# A helical minibinder against a sulfur carrier protein

A phenylalanine in the target's C-terminal tail marks this binding site, which also takes in a tryptophan on a strand and several charged residues. The target is the molybdopterin synthase sulfur carrier subunit from Actinomycetes, and the binder is a 70-residue miniprotein that meets it with its first and third helices. Every structure and outcome here is computed, not measured.

Target sequence: MGGPQPELSGTSPASVPGGGQVTVRYWAAARAAAGVESDRFDVGPGTTLDVLLKQVRDRHADRPRLADVVGVCSVLVGDRPVGAHDPTEVEVRAGDTVELLPPFAGG

Starting binder: PNNFLSESQLDEIFTELLILIVRYLRRASIKVIKIFKKIFEKLLRGYPKYQETIVDVLEQIIEEKERAAQ

Predicted complex (target, then binder):
Amino acid sequence: MGGPQPELSGTSPASVPGGGQVTVRYWAAARAAAGVESDRFDVGPGTTLDVLLKQVRDRHADRPRLADVVGVCSVLVGDRPVGAHDPTEVEVRAGDTVELLPPFAGG
Amino acid sequence: PNNFLSESQLDEIFTELLILIVRYLRRASIKVIKIFKKIFEKLLRGYPKYQETIVDVLEQIIEEKERAAQ
């Protein structure tokens, strides 16, 4: 007398809340240059870090210091340091947080 | 003269420290983060370049957590 099991029902809705966005967070000098602590960006499948960083610069085109700082930041994607990886090969996924940490060089 | 670590080596060490702060210390309580802020203020008095950024990051974390608690 095994217990019969009900059929599986559709457990997931067709959509996932909050899908399709990445949050970029700005720290220290990057925050000062951006004038905000964070931004949200819509991303599609296969979006790369280089594309996201271009979106950051484009949204803040009135802030040329931010473009300079972004070019030299250390970057974390989903808590993973990007390091020396080529940004064109680093994928960013919906739901990720990308941290922009300014460098110490230049001083 | 100080010849123990180069500026490039210090930059690397403190970059890794910032990464650890953002990955791990940010999850700690505000009280713990304030303690670390005071520690770094003292330890880095001879290194104002690194002190300024590390303290700024810790202050930003504290502000975020205080906003979230209201």

Each step makes one or two replacements in the template, meaning the best design so far.

## The first helix

What comes of E12A and T15Q, when the binder's Glu12 has no lasting contact and Thr15 only grazes the target's Ser74 and Phe104?

The pair is predicted to stabilize the complex and enters the template. Gln15 hydrogen-bonds to Ser74 and the Phe104 backbone, and rests against the target's Pro103 and Phe104. Glutamine's longer reach plausibly helps, though neither replacement is tested alone.

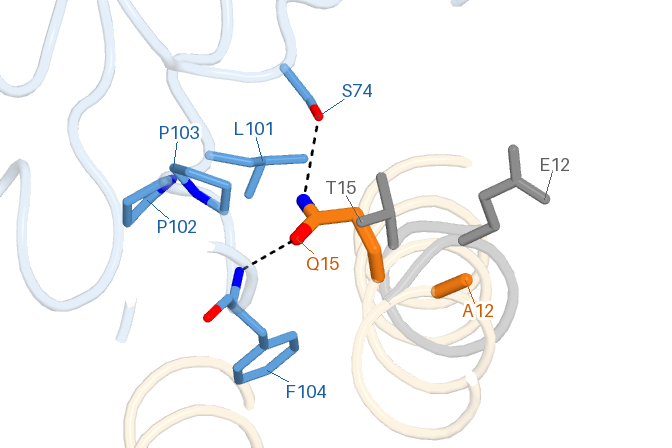
T15Q and E12A, with old side chains gray, new ones orange and target residues, including Ser74, Pro103 and Phe104, blue. These views use one predicted model apiece and draw its polar contacts as dashes; only those that persist from model to model count as bonds in the text.

The binder's Ile19 lies against the target's Leu76, so what does I19M do?

Predicted binding is about the same, and Ile19 stays. Methionine also reaches the target's Pro81 and Leu101, to no evident benefit.

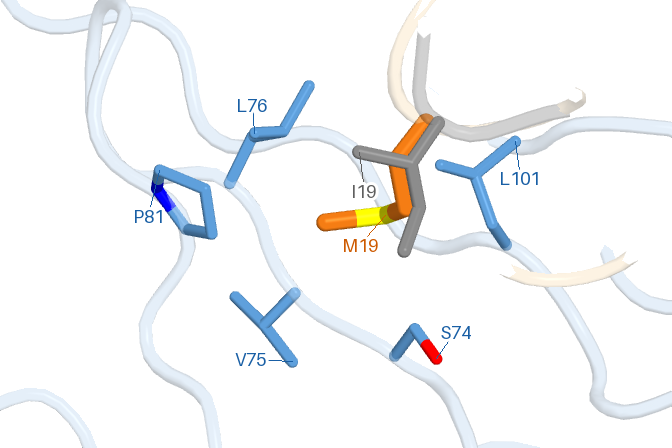
I19M beside the target's Leu76, Pro81 and Leu101.

## Polar contacts along both helices

What about K49V with I61K, where the binder's Lys49 touches the target's Phe104 and hydrogen-bonds to its backbone, and Ile61 meets the target's Trp27?

This design is expected to be a much weaker binder and is dropped. Val49 hardly reaches Phe104, while Lys61 still lies on Trp27. Both the lost hydrogen bond and a charge placed in a hydrophobic patch could contribute.

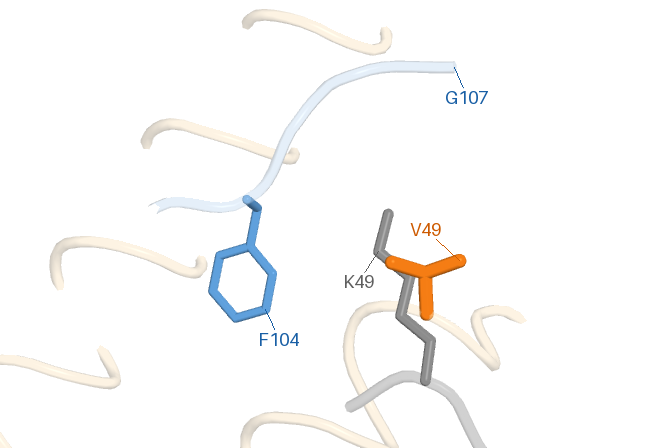
K49V near the target's Phe104 and Gly107.

How does R23H fare, given that the binder's Arg23 hydrogen-bonds to the backbone of the target's Asp79?

It is predicted to destabilize the complex, so arginine remains. Histidine keeps the bond and leans on Asp79, which suggests that arginine's positive charge near this acidic residue is what is missed.

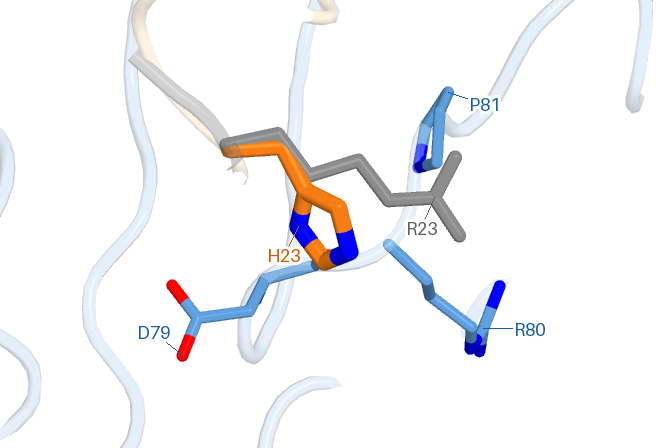
R23H with the target's Asp79, Arg80 and Pro81.

What if Q15E and V57T replace Gln15, bonded to the target's Ser74 and Phe104, and Val57, which touches the target's Trp27?

A weaker binder is expected, and neither is kept. Glu15 holds the Phe104 backbone but loses Ser74, and Thr57 still meets Trp27. The cost may lie in the new charge, the lost bond or a hydroxyl against the tryptophan.

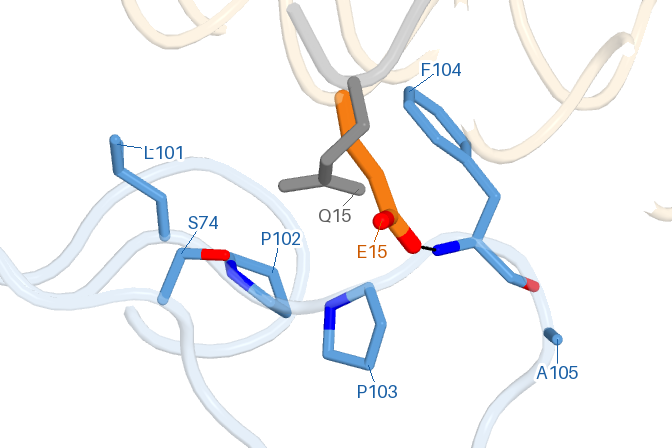
Q15E beside the target's Ser74, Pro103 and Phe104.

The binder's Arg23 and Gln60 hydrogen-bond to the target's backbone at Asp79 and Tyr26 respectively, so what follows from R23M with Q60M?

Together they are predicted to destabilize the complex, and the template stands. Met23 settles on the target's Leu76 and Pro81, while Met60 keeps glutamine's contact with Trp27 and Arg31. Both backbone bonds vanish, and nonpolar contact apparently cannot make up for the polar groups.

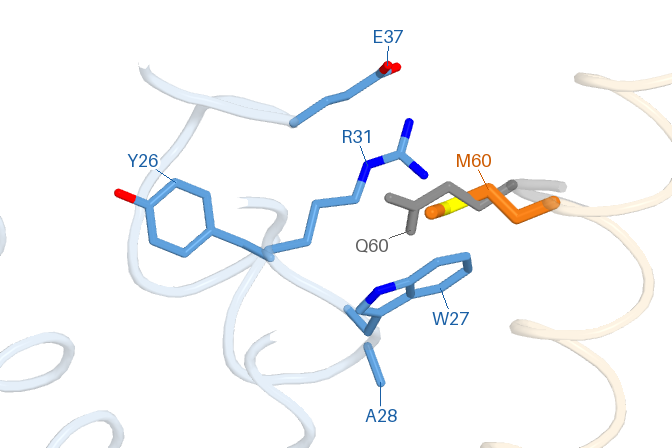
Q60M among the target's Tyr26, Trp27 and Arg31.

## Around the target's Phe104

What happens with F14L and Q15V, when Phe14 lies on the target's Phe104 and Gln15 bonds to that residue's backbone and to Ser74?

The result is expected to be a far weaker binder and is set aside. Both new side chains touch Phe104, but valine's cannot form hydrogen bonds. Losing the aromatic ring at position 14 may add to the cost.

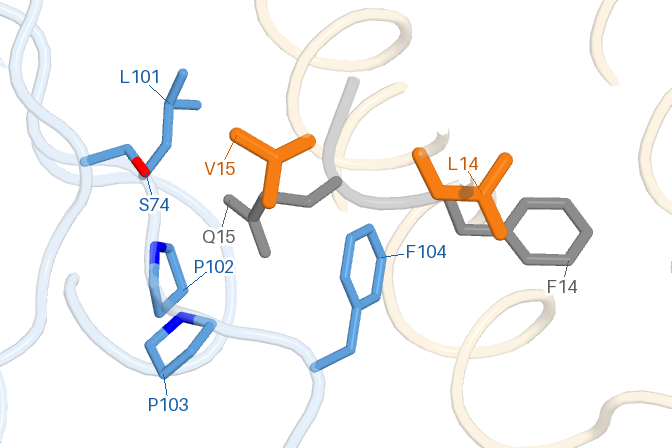
Q15V and F14L near the target's Ser74 and Phe104.

And L18F, at a leucine that sits against the target's Leu101 and Phe104?

This design is expected to be a stronger binder and becomes the template. Phe18 keeps both contacts and adds the target's Trp27 and Pro102, while the binder's Gln15 gains a hydrogen bond to the Leu101 backbone. The larger ring probably fills space between the tryptophan and the tail.

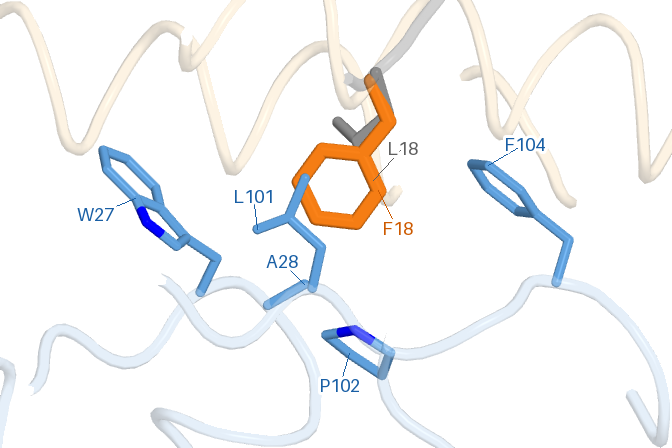
L18F among the target's Trp27, Leu101, Pro102 and Phe104.

With the binder's Gln15 now bonded to the target's Ser74 and the backbone of Leu101 and Phe104, what does Q15I do?

It is predicted to destabilize the complex greatly, so glutamine stays. Ile15 touches Phe104 without any of those bonds, and the binder shifts, its Phe18 leaving the target's Pro102 and Phe104 for Leu76. The amide seems to hold the helix in register with the tail.

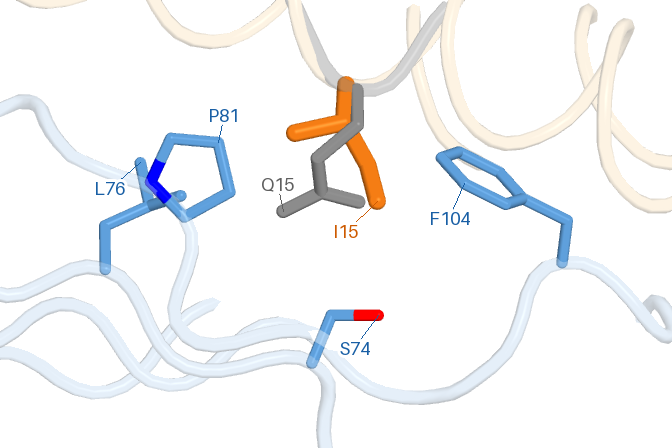
Q15I near the target's Ser74 and Phe104, with the old binder laid onto the new pose.

## The edges of the interface and beyond

Do R45K and L58F matter, when neither original residue is in regular contact with the target?

Predicted stability hardly moves, and neither is adopted. Lys45 and Phe58 likewise make no lasting contact, which probably explains the result.

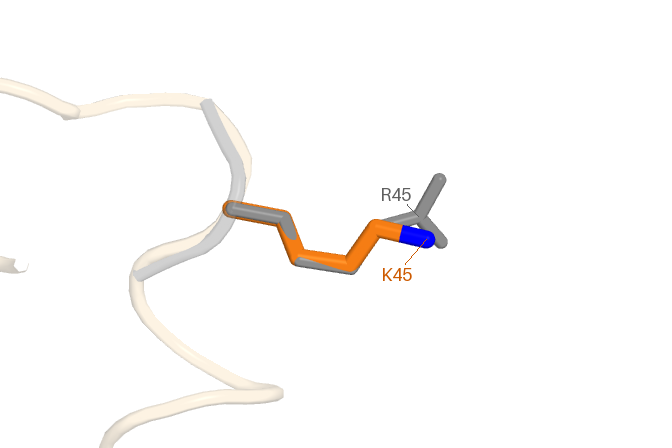
R45K, with no target residue close enough to draw.

What of S29P, at a binder loop serine with no steady partner on the target?

Expected binding is much as before, and serine stays. Proline finds no partner either, and the loop seems to tolerate its rigidity.

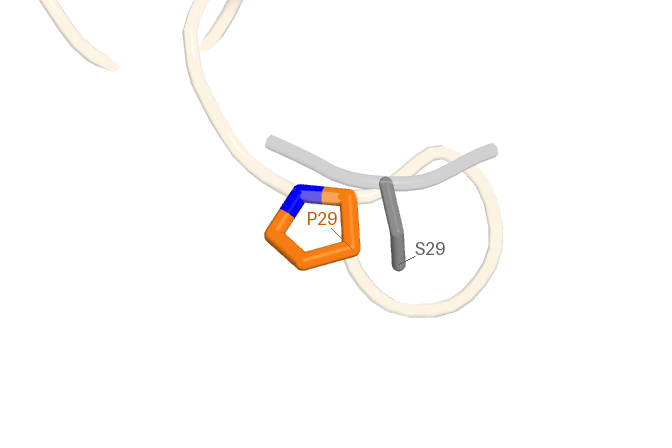
S29P, with no target residue near enough to show.

How do R27K and I35M fare, where Arg27 forms a salt bridge with the target's Asp79 and Ile35, on the second helix, has no persistent contact?

The complex is predicted to be about as stable, so the template is unchanged. Lysine preserves the bridge, and Met35 stays off the interface.

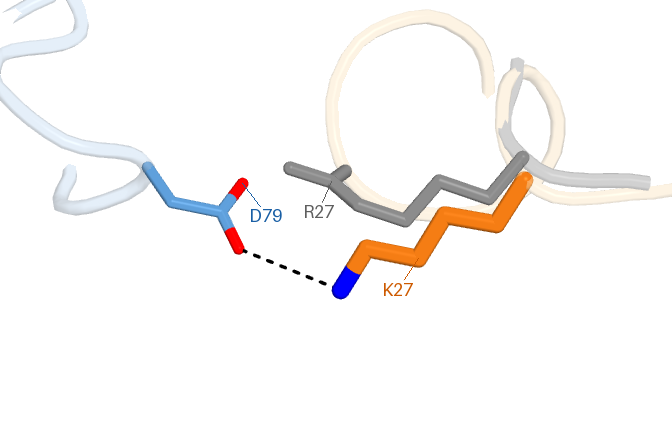
R27K opposite the target's Asp79.

What about D11A with Q15K, when Asp11 rests on the target's Phe104 and Ala105, and Gln15 bonds to its Ser74, Leu101 and Phe104?

A much weaker binder is expected, and both are discarded. Ala11 only brushes Ala105, and Lys15 scarcely meets Ser74 or Phe104. Each position loses its hold on the tail, so either could be responsible.

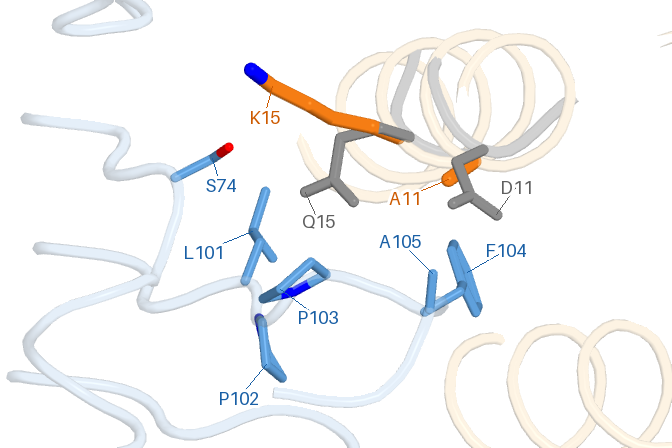
Q15K and D11A near the target's Ser74, Phe104 and Ala105.

What does R27K do alone, at the arginine paired with the target's Asp79?

It is predicted to leave stability essentially unchanged, and Arg27 is retained. The salt bridge again survives, suggesting that either positive side chain serves.

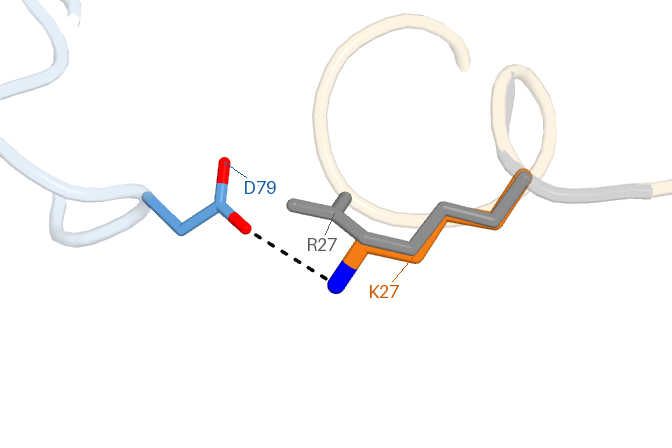
R27K on its own, facing the target's Asp79.

And D11S, at the aspartate lying against the target's Phe104 and Ala105?

This replacement is predicted to destabilize the complex and is not kept. Ser11 just skims Phe104, and the binder's Gln15 loses its bond to that residue's backbone. Aspartate may help position the tail for its neighbours.

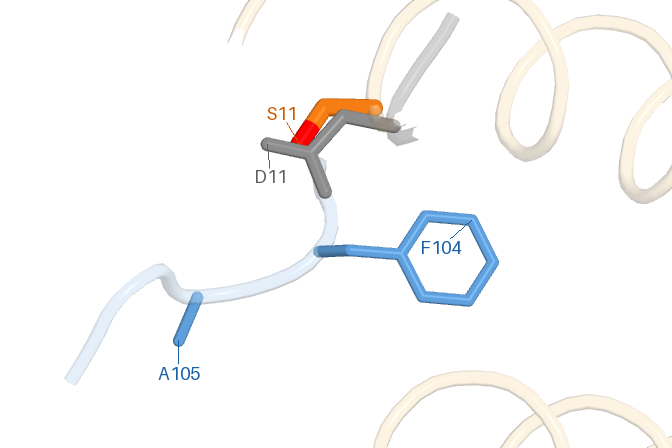
D11S beside the target's Phe104 and Ala105.

## Across the target's strands and tail

The binder's Ile19 now touches the target's Leu101, so what does I19E bring?

The design is expected to bind about as well, and isoleucine stays. Glu19 still meets Leu101. The binder's Gln15 trades its bonds to Ser74 and Leu101 for one to the target's Pro102 backbone while keeping Phe104, so its network seems able to rearrange somewhat.

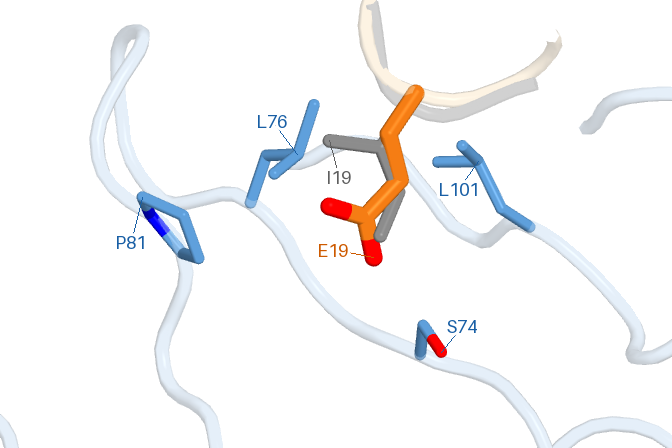
I19E near the target's Ser74, Leu76 and Leu101.

What if I19F, at that same Leu101 contact, comes with E64V, at a glutamate salt-bridged to the target's Arg25?

The pair is predicted to destabilize the complex severely and is dropped. Phe19 spreads over the target's Ser74, Leu76, Pro81 and Leu101, but Val64 loses the bridge, and the binder's Gln15 lets go of Ser74 and Leu101. The missing charge pair, crowding by the ring, or both may be the cause.

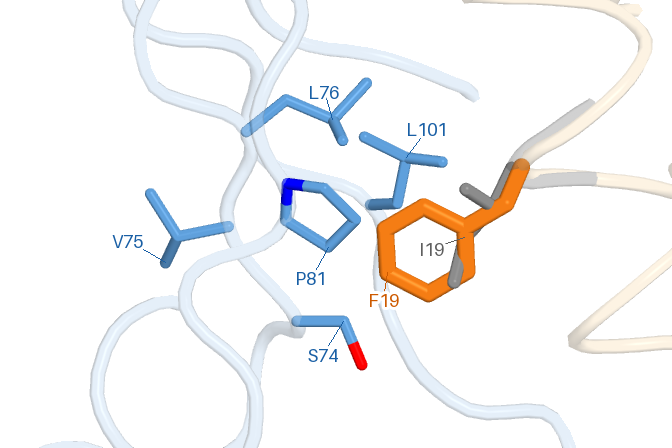
I19F among the target's Ser74, Leu76, Pro81 and Leu101.

How does Q15Y compare with the glutamine that links the target's Ser74 to the backbone of its tail?

The tyrosine design is expected to be a far weaker binder, so Gln15 remains. Tyr15 lies on the target's Ser74, Pro81 and Leu101 and hydrogen-bonds to the Val75 backbone, while the binder's Asp11 and Phe18 lose Phe104. The new contacts apparently cannot replace a hold on the tail.

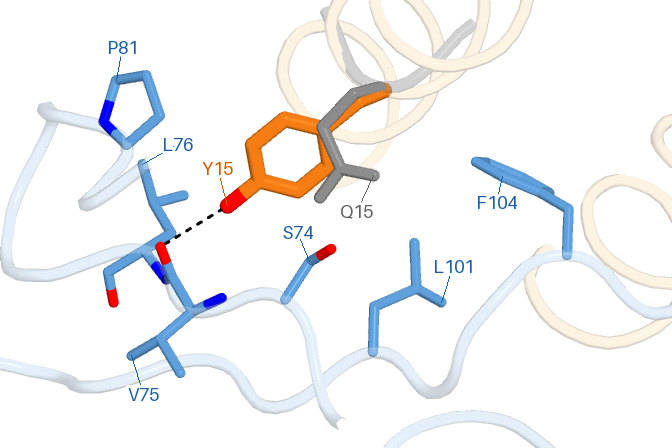
Q15Y near the target's Ser74, Val75 and Pro81, with the old binder laid onto the new pose.

What results from Y50V and E63W, where Tyr50 leans on the target's Phe104 and Glu63 sits near the target's similarly charged Glu37?

A large destabilization is predicted, and the template stands. Trp63 finds no steady partner. Val50 still touches Phe104, but the binder's Asp11, Gln15 and Lys49 each lose an interaction with it. The smaller side chain may loosen that pocket, although the two replacements cannot be separated.

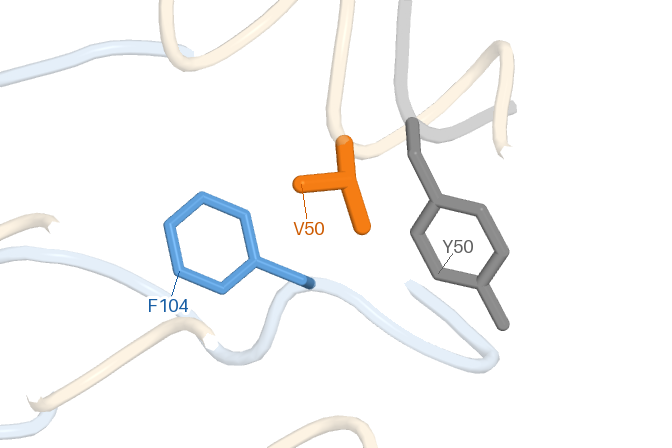
Y50V against the target's Phe104.

## The whole interface

The best design carries E12A, T15Q and L18F. It is expected to be a much stronger binder than the starting design, and its interface is modelled with confidence.

Final binder: PNNFLSESQLDAIFQELFILIVRYLRRASIKVIKIFKKIFEKLLRGYPKYQETIVDVLEQIIEEKERAAQ

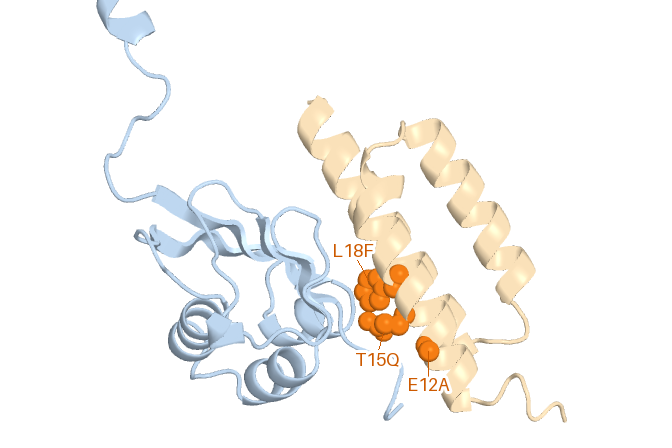
The final complex, with the target pale blue, the binder pale orange and side chains that differ from the start as orange spheres.

What, then, does this target want from a binder?

The predictions favor enclosing the target's Phe104 while hydrogen-bonding to the backbone of its tail. Glutamine at binder position 15 supplies such bonds, and phenylalanine at 18 spans the tail and the target's Trp27. The binder's Asp11, Phe14, Lys49 and Tyr50 line the pocket, though only Asp11 is tested alone.

Elsewhere, the favored design covers Trp27 with hydrophobic Val22, Val57 and Ile61. It offers Arg23 and a positive residue at 27 to the target's Asp79, Gln60 to its Tyr26 backbone, and Glu64 to its Arg25. Position 19 accepts methionine or glutamate without predicted gain. The models argue against hydrophobic, bulky or charged substitutes for Gln15, against smaller side chains around Phe104, and against giving up polar partnerships merely to add contact.